The target was the cupin domain protein of Fannyhessea vaginae.

Target sequence: MPIQDEQTSRAFLGIVQNLPITREGIVSKVPFETKNMQVSVFSVAKGQEISEHTSPKAVIVTLISGALNFTVGQAVHHMVAGDFIYLAPNEPHALSACEDSRVQLVMFSAK

Starting antibody Fv: VH: QVQLVQSGAEVKKPGASVKVSCKAFGYSFLGYYIHWVRQAPGQGLEWVGWILASDGRTNYAQKFQGRVTMTRDTSISTAYMELSRLRSDDTAVYYCARSTVMVDYMDIWGQGTMVTVSS VL: DIQMTQSPSSVSASVGDRVTIACRASESIDGFLNWYQQRPGKAPQLLIYAANHLQSGVPSRFSGSGSGTDFTLTINSLQPEDFATYYCQQADFIDWTFGGGTKLEIK

Folding the sequences together gives this model.
Amino acid sequence: MPIQDEQTSRAFLGIVQNLPITREGIVSKVPFETKNMQVSVFSVAKGQEISEHTSPKAVIVTLISGALNFTVGQAVHHMVAGDFIYLAPNEPHALSACEDSRVQLVMFSAK
Amino acid sequence: QVQLVQSGAEVKKPGASVKVSCKAFGYSFLGYYIHWVRQAPGQGLEWVGWILASDGRTNYAQKFQGRVTMTRDTSISTAYMELSRLRSDDTAVYYCARSTVMVDYMDIWGQGTMVTVSS
Amino acid sequence: DIQMTQSPSSVSASVGDRVTIACRASESIDGFLNWYQQRPGKAPQLLIYAANHLQSGVPSRFSGSGSGTDFTLTINSLQPEDFATYYCQQADFIDWTFGGGTKLEIK
């Protein structure tokens, strides 16, 4: 199993630059994943949506580039590059891309 | 319409290999994991593993490590599962299913592919 | 590895009955439990996620509850289409695990 080790420092360079905007509208990659945490990146084409869902883990969502309307529960947040949101475990959330966007997610157990 | 469509039933001898396909329609294939789950006749569901469509990273259940290989062809939005050194207890329906990388559940399932291993 | 134990393994009931089935994790799970329905001859379908959130299109007679190690699925007023096998499921970032299933049969 190519599970990465939390005890070894590693650099992940060029991940966002190699994350294309596609006709299908969403691409995700998971460069770092262990038993306790996951770092993923998404590209979301302008006009695409990710419908309301929940994550079982705490999530930090950082907008790297573009613009999103990000819904947390009933609140809508207009994110620009550099903004981030902390999501508690099982907090309902959704997003829509106002521009071609690239997003980083850090998910982890919050006990 | 979002759906996963699998290849047809297979009959194999012990010791052979089988490769099942799962073609995705109506959604952004590169945004999702494809899982494989099997079910022996009259038995429960057993998770085999997943593949991330974008980069081909895989994770297999320990029971299948060394016998299963999951691949995909992004140009045709199709995932594959190959199981080698087949035994009679590998007789099962093999399902594919999708999830986003953010969730712990599978929302869309294929129709299943029956694989029969008999001597 | 986390083991998921479902009980009972089967239950007989009549249309209109209320049925509760249980799922227990071998250790506390941080995330919440998911439930699937599998009708005879069909693929499983997601029914409930995050212990108590109904998937789109699932009738309100279904409900889920629980946290930690103990979870339940309840069906109020069974309908003919509810006779199926029900599976609980949990996952971490790496491993995905199903319970053994509960078969709901017509009495």
């Amino acid at each position: 199993m190519p599970i990465q080790d939390e005890q070894t420092s590693r650099a992940f360079l060029g991940i966002v630059q190699n994350l294309p905007i596609t006709r299908e509208g969403i691409v995700s990659k998971v460069p770092f994943e262990t038993k306790n945490m996951q770092v993923s990146v998404f590209s979301v084409a302008k006009g695409q949506e990710i419908s309301e869902h929940t994550s079982p883990k705490a999530v930090i969502v950082t907008l790297i580039s573009g613009a999103l309307n990000f819904t947390v529960g009933q609140a809508v947040h207009h994110m620009v590059a550099g903004d981030f949101i902390y999501l508690a475990p099982n907090e309902p959330h959704a997003l829509s891309a106002c521009e071609d966007s690239r997003v980083q997610l850090v998910m982890f157990s919050a006990k | 319409q979002v759906q996963l469509v699998q290849s047809g039933a297979e009959v194999k001898k012990p010791g052979a290999s089988v490769k099942v396909s799962c073609k995705a329609f109506g959604y952004s294939f590169l945004g999702y994991y494809i899982h494989w789950v099997r079910q022996a006749p009259g038995q429960g569901l057993e998770w085999v593993g997943w593949i991330l469509a974008s980069d081909g990273r895989t994770n297999y259940a320990q029971k299948f490590q060394g016998r299963v290989t999951m691949t995909r062809d992004t140009s045709i939005s199709t995932a594959y599962m190959e199981l080698s050194r087949l035994r009679s207890d590998d007789t099962a329906v093999y399902y594919c299913a999708r999830s986003t990388v953010m969730v712990d559940y599978m929302d869309i399932w294929g129709q299943g592919t029956m694989v029969t291993v008999s001597s | 590895d986390i083991q998921m134990t479902q009980s009972p393994s089967s239950v007989s009931a009549s249309v209109g009955d209320r049925v509760t089935i249980a799922c227990r994790a071998s250790e506390s799970i941080d995330g919440f439990l998911n439930w699937y329905q599998q009708r005879p001859g069909k693929a499983p379908q997601l029914l409930i996620y995050a212990a108590n959130h109904l998937q789109s299109g699932v009738p309100s007679r279904f409900s889920g509850s629980g946290s930690g190690t103990d979870f339940t699925l309840t069906i109020n007023s069974l309908q003919p289409e509810d006779f199926a096998t029900y599976y609980c499921q949990q996952a971490d970032f790496i491993d995905w695990t199903f319970g053994g299933g509960t078969k709901l049969e017509i009495k």

Every structure and outcome here reflects a prediction of the interface, not a laboratory measurement.

The first trial combined HC p.Ser28Lys with LC p.Asp92Gln (heavy and light chains, each numbered sequentially) and scored far below the starting parent. HC Ser28 had hydrogen-bonded to the backbone of target Glu24 and Ile26, while LC Asp92 formed a salt bridge with target Lys35. Removing both hydroxyl and negative charge may explain why no reliable pose emerged.

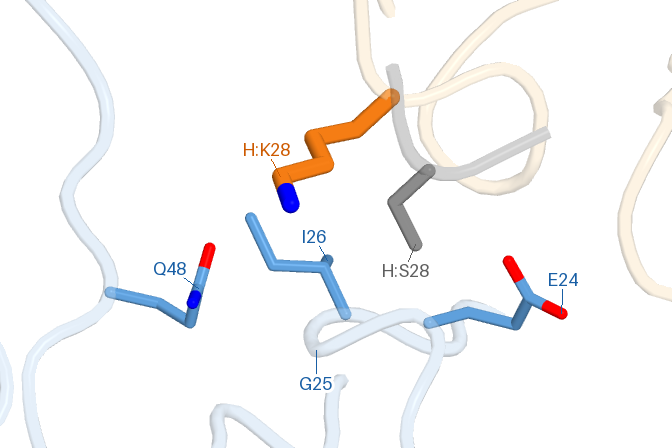
HC p.Ser28Lys, old side chain gray and new orange, with target Glu24, Gly25 and Ile26 in blue. Throughout, dashed lines are the polar contacts of just the one model drawn; the discussion ignores those that don't recur across predictions.

HC p.Tyr33Asp with HC p.Asp55Tyr greatly underperformed in silico. HC Tyr33 had only grazed target Val30, Glu33 and Gln38, and HC Asp55 target Lys29. Such marginal contacts did not explain why the variant could not be placed confidently.

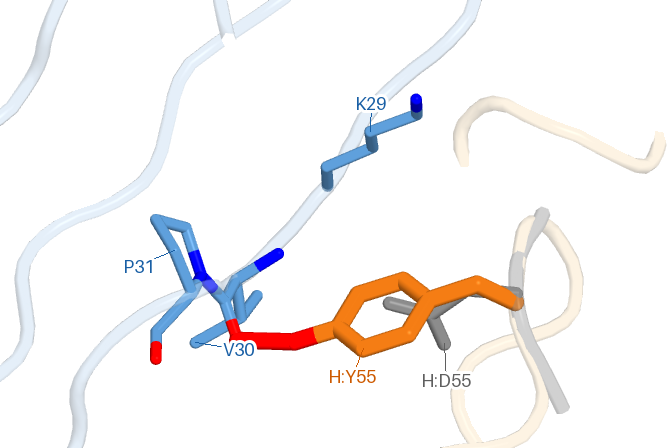
HC p.Asp55Tyr beside target Lys29, Val30 and Pro31.

HC p.Ser28Met and LC p.Asp92Asn were predicted to be very harmful together. The pose became uncertain, perhaps because methionine could not reproduce serine's hydrogen bonds, nor asparagine the salt bridge to target Lys35.

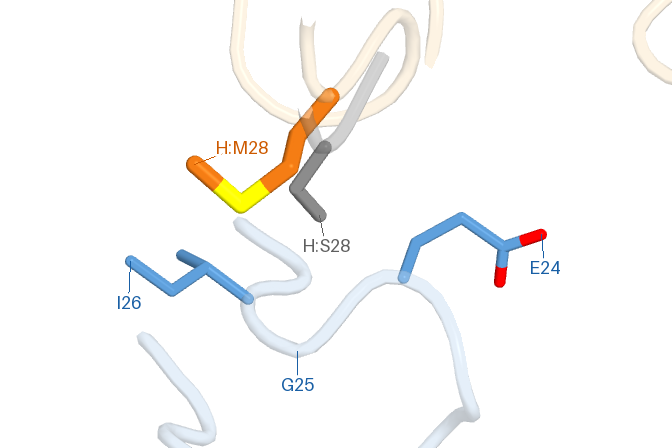
HC p.Ser28Met beside target Glu24, Gly25 and Ile26.

Next, HC p.Ser28Ile, LC p.Tyr49Phe and LC p.His53Tyr scored far below the parent. LC Tyr49 had rested against target Thr54, and LC His53 had brushed target Pro92. Without a dependable pose, the two lost hydroxyls were only suspects.

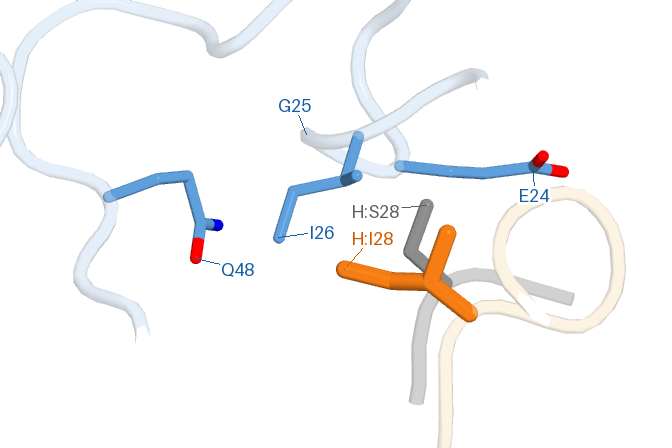
HC p.Ser28Ile near target Glu24, Ile26 and Gln48.

With HC p.Phe29Leu, p.Val101Ser and p.Tyr105Asp, the Fv was predicted to bind much worse. HC Phe29 had bonded to target Glu24 through its backbone, and HC Tyr105 was peripheral, but HC Val101 had packed against target Ser28, Val30 and Phe42. Serine probably suited that largely nonpolar patch poorly, though the new contacts were unresolved.

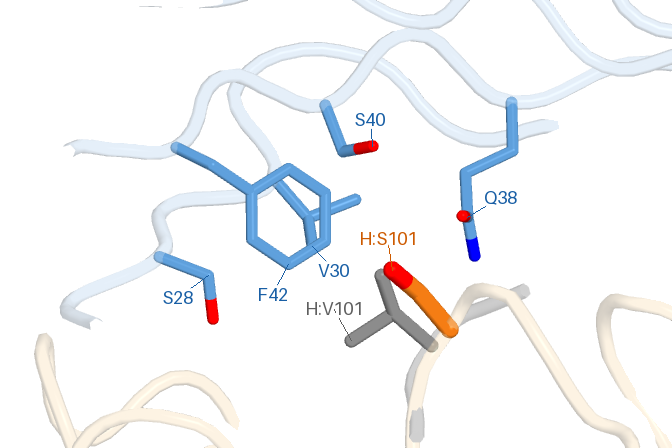
HC p.Val101Ser near target Ser28, Val30 and Phe42.

The trial of HC p.Arg57Tyr, HC p.Val103Ser and LC p.Phe93Tyr underperformed badly in silico, leaving no trustworthy pose. HC Val103 had leaned on target His53, and LC Phe93 had nestled among target residues including Met37, Gln38 and Met107. Adding polarity at either site may have disturbed the packing.

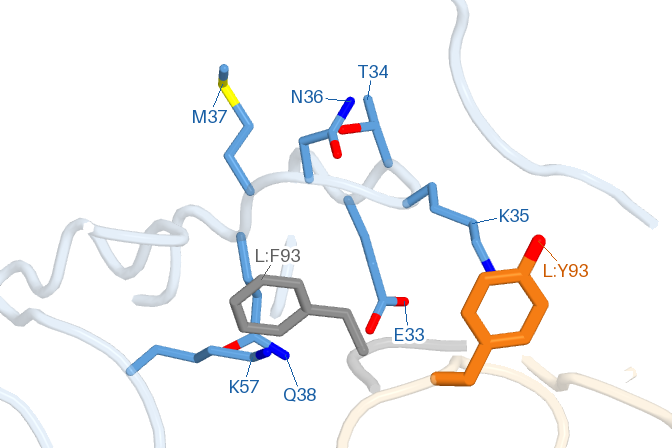
LC p.Phe93Tyr, overlaid on the parent's pose, near target Asn36, Met37 and Gln38.

HC p.Ser28Asn, LC p.Gly31Phe and LC p.Phe93Asp were predicted to be very harmful as a set. They altered the serine's bonding geometry, added bulk near target Pro56 and replaced the ring against target Met37 with a charge. Any of these could explain the unsettled pose.

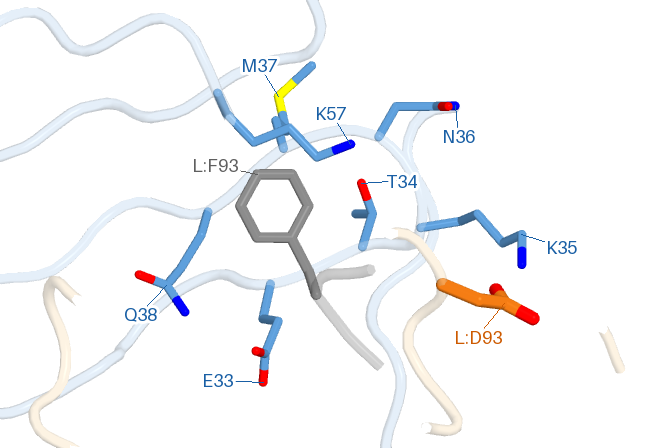
LC p.Phe93Asp, overlaid on the parent's pose, near target Glu33, Met37 and Lys57.

A variant carrying HC p.Asp55Thr, LC p.Asp30Trp and LC p.Asp95Ser scored far below the parent. The aspartates had lain near target Lys29, Lys111 and Lys35, respectively, although only LC Asp30 made appreciable contact. No clear pose remained, possibly reflecting lost charge complementarity.

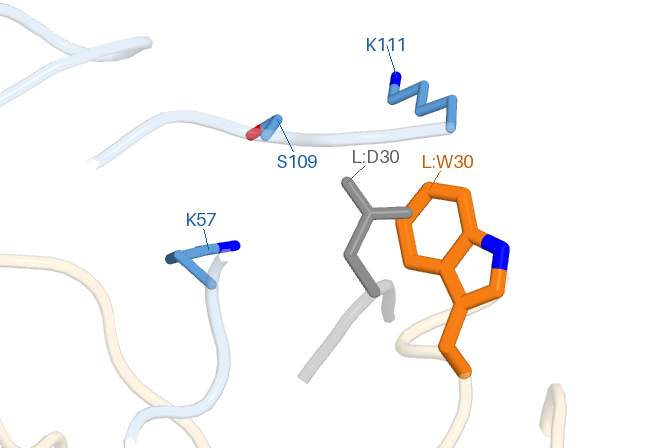
LC p.Asp30Trp, overlaid on the parent's pose, near target Lys57, Ser109 and Lys111.

Combining HC p.Tyr105Ser, LC p.Asp30His and LC p.Phe93Leu gave much worse predicted binding. Leucine may have been too small to replace the ring against target Met37 and Met107, but the acid beside target Lys111 had also gone, and the complex could not be modelled reliably.

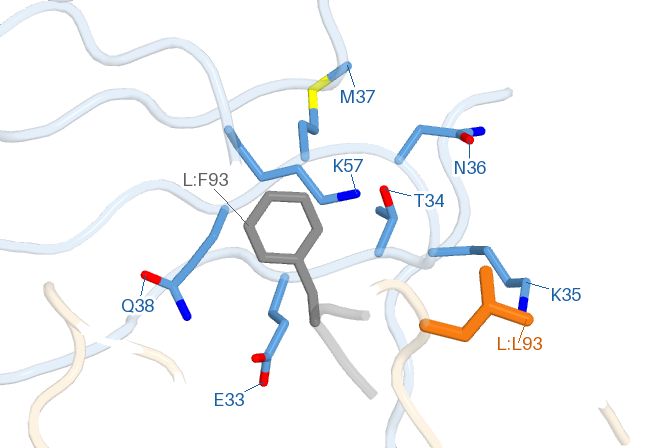
LC p.Phe93Leu, overlaid on the parent's pose, near target Asn36, Met37 and Gln38.

HC p.Arg57Tyr with LC p.His53Tyr greatly outperformed the parent in silico. Where arginine had skimmed the surface, HC Tyr57 packed against target Met1, Pro2 and Val30 and hydrogen-bonded to target Glu33. LC Tyr53 settled onto target Thr54 and Pro92, where histidine had made little contact. The added aromatic packing apparently outweighed the loss of HC Met102's contact with target Met107 and LC Asp92's bridge to target Lys35. Each tyrosine had appeared in an earlier losing trial, pointing to its companions there as the problem. Both were carried forward in the new parent.

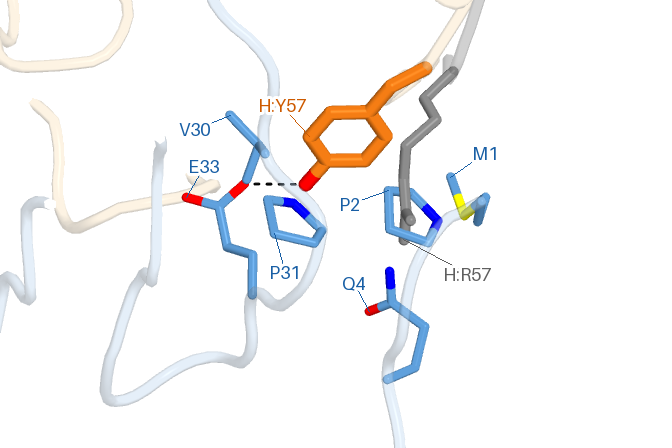
HC p.Arg57Tyr with target Met1, Pro2, Val30 and Glu33.

On that background, LC p.Gly31Thr, p.Phe32Arg and p.Tyr49Leu were predicted to be very harmful. LC Phe32 had covered target Pro56, and LC Tyr49 target Thr54. Losing both rings plausibly undermined this patch, and no convincing pose was found.

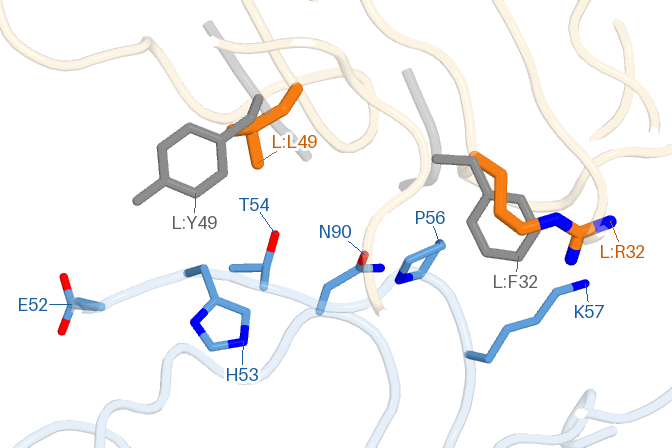
LC p.Phe32Arg and p.Tyr49Leu near target Thr54, Pro56 and Lys57.

HC p.Tyr105Leu, LC p.Gly31Ser and LC p.Tyr49His scored below the parent. LC Ser31 gained packing against target Pro56, and LC His49 kept the contact with target Thr54 while bonding to its backbone. However, HC Leu105 made no consistent contact, and HC Val101 lost its packing against target Val30 and its backbone bond to target Gln38, which may have cost more.

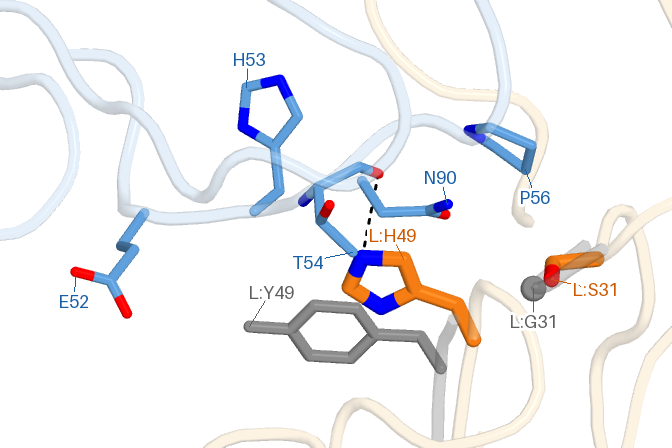
LC p.Tyr49His and p.Gly31Ser near target Thr54, Pro56 and Asn90.

HC p.Asp104Glu, HC p.Tyr105Phe and LC p.Ile94Leu were predicted to be helpful together. HC Asp104 had simply touched target Pro56, whereas the longer glutamate formed a salt bridge with target Lys57, despite approaching the like-charged target Glu33. LC Leu94 kept contact with target Glu33 and exchanged target Lys35 for Thr34, while HC Phe105 made no steady contact. HC Tyr33 replaced HC Val101 as the hydrogen-bond partner of target Gln38. The salt bridge was a plausible contributor, though not tested alone, and all three mutations entered the parent.

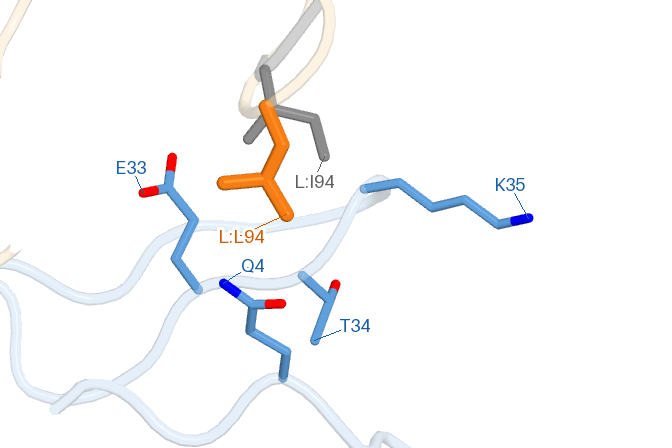
LC p.Ile94Leu beside target Glu33, Thr34 and Lys35.

HC p.Met102Pro with LC p.Phe93Gly scored far below this parent. Methionine had reached target Phe42, Ile50, His53 and Leu105, but proline met only target Leu105 and Met107. Glycine kept none of the phenylalanine's broad packing, and HC Tyr57 lost target Val30 and Glu33. Both hydrophobic sites were probably left underfilled.

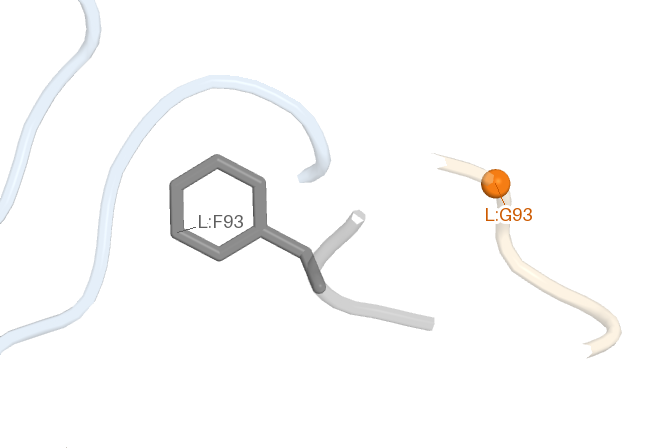
LC p.Phe93Gly, with the parent overlaid on the new pose and no target residue close enough to draw.

Pairing LC p.Phe32Val with LC p.Tyr53Phe gave worse predicted binding. Valine retained target Pro56 but lost target Ser55. Phenylalanine packed against target Thr54 and Asn90 but lacked the hydroxyl that had bonded to target Glu52. HC Tyr57 also lost its bond to target Glu33, and gains such as a bond from LC Asp30 to target Ser109 apparently did not compensate.

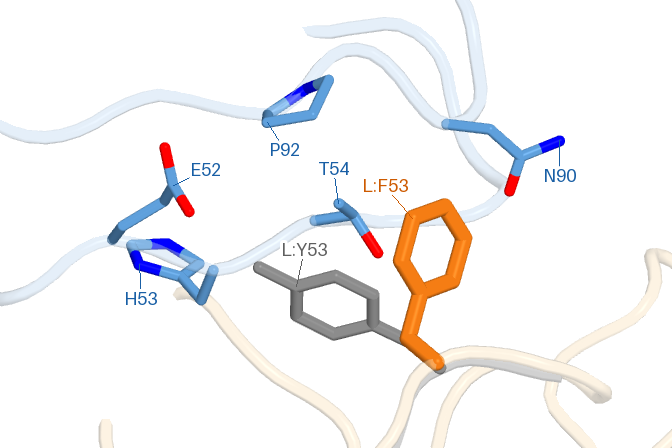
LC p.Tyr53Phe near target Glu52, Thr54 and Asn90.

HC p.Phe29Asn, LC p.Ala50Tyr and LC p.Phe93Asn greatly underperformed in silico, with no secure pose. The first two positions had been marginal, whereas LC Phe93 had spanned target Lys35 to Gln38, Lys57, Met107 and Phe108. A small amide seemed unlikely to replace that packing.

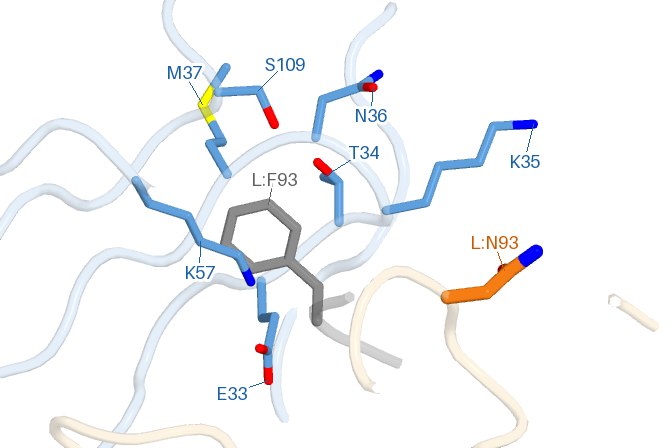
LC p.Phe93Asn, overlaid on the parent's pose, near target Lys35, Met37 and Lys57.

HC p.Ser28Tyr and LC p.Tyr49His together scored far below the parent. HC Tyr28 bonded to the backbone of target Glu24 but gave up serine's hold on target Ile26. LC His49 merely grazed target His53 and Thr54, where tyrosine had packed and bonded to the threonine's backbone. These losses, and that of HC Tyr33's bond to target Gln38, probably added up.

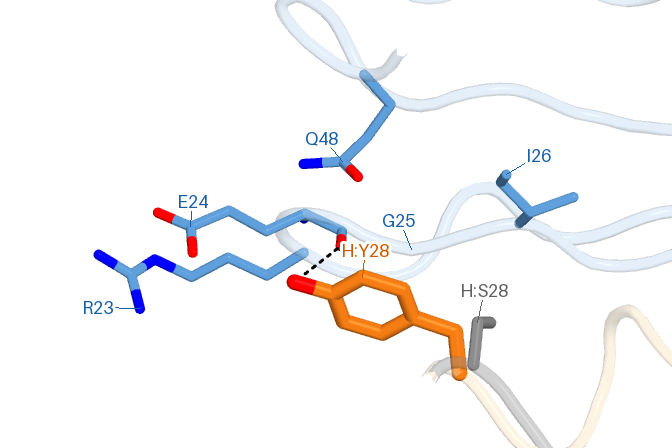
HC p.Ser28Tyr near target Glu24, Gly25, Ile26 and Gln48.

HC p.Tyr33Asn, p.Ser54Gln and p.Val101Asn were predicted to be very harmful. HC Tyr33 had bonded to target Gln38 and HC Ser54 to the backbone of target Ser28, while HC Val101 packed against target Ser28, Val30 and Ser40. The amides may have had unsuitable reach or polarity, but the pose was too uncertain to tell.

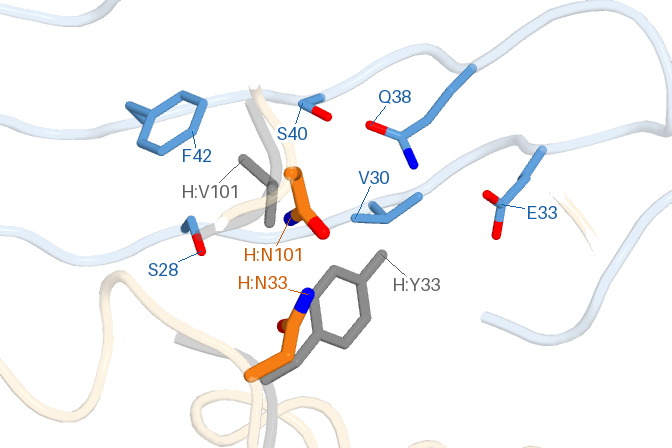
HC p.Val101Asn and p.Tyr33Asn near target Ser28, Val30 and Gln38.

The best design carried HC p.Arg57Tyr, p.Asp104Glu and p.Tyr105Phe with LC p.His53Tyr and p.Ile94Leu. It scored far above the start and had a confidently predicted interface.

Final sequence: VH: QVQLVQSGAEVKKPGASVKVSCKAFGYSFLGYYIHWVRQAPGQGLEWVGWILASDGYTNYAQKFQGRVTMTRDTSISTAYMELSRLRSDDTAVYYCARSTVMVEFMDIWGQGTMVTVSS VL: DIQMTQSPSSVSASVGDRVTIACRASESIDGFLNWYQQRPGKAPQLLIYAANYLQSGVPSRFSGSGSGTDFTLTINSLQPEDFATYYCQQADFLDWTFGGGTKLEIK

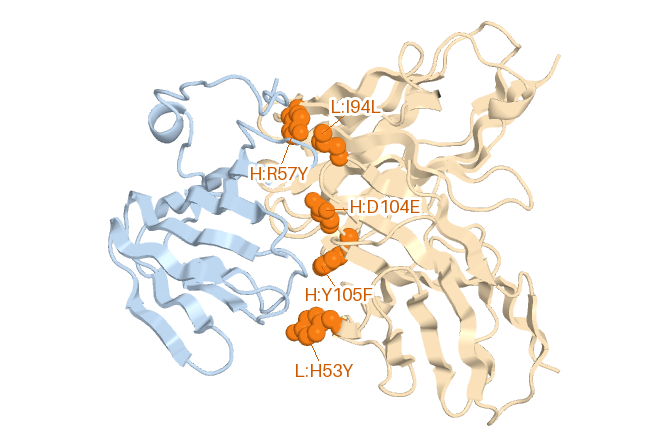
The final complex, with the target pale blue, the binder pale orange and the changed side chains as orange spheres.

Overall, the predictions favored hydrophobic anchors: LC Phe93 against target Met37 and Met107, HC Met102 against target Phe42, Ile50 and Leu105, and HC Val101 against target Val30. They favored small residues, HC Ser28, Gly31 and Ser54, for hydrogen bonding along the target strand from Ile26 to Ser28. Tyrosines at HC 57, LC 49 and LC 53 combined packing with bonds to target Glu33, Thr54 and Glu52, respectively. LC Phe32 covered target Pro56, and acids at HC 104 and LC 92 paired with target Lys57.

The predictions disfavored variants that enlarged HC Ser28, replaced LC Phe93 or Tyr49, made HC Val101 polar, or removed the ring at LC 32 or the charge at LC 92. Because mutations always came in groups, these preferences for individual positions remained inferences.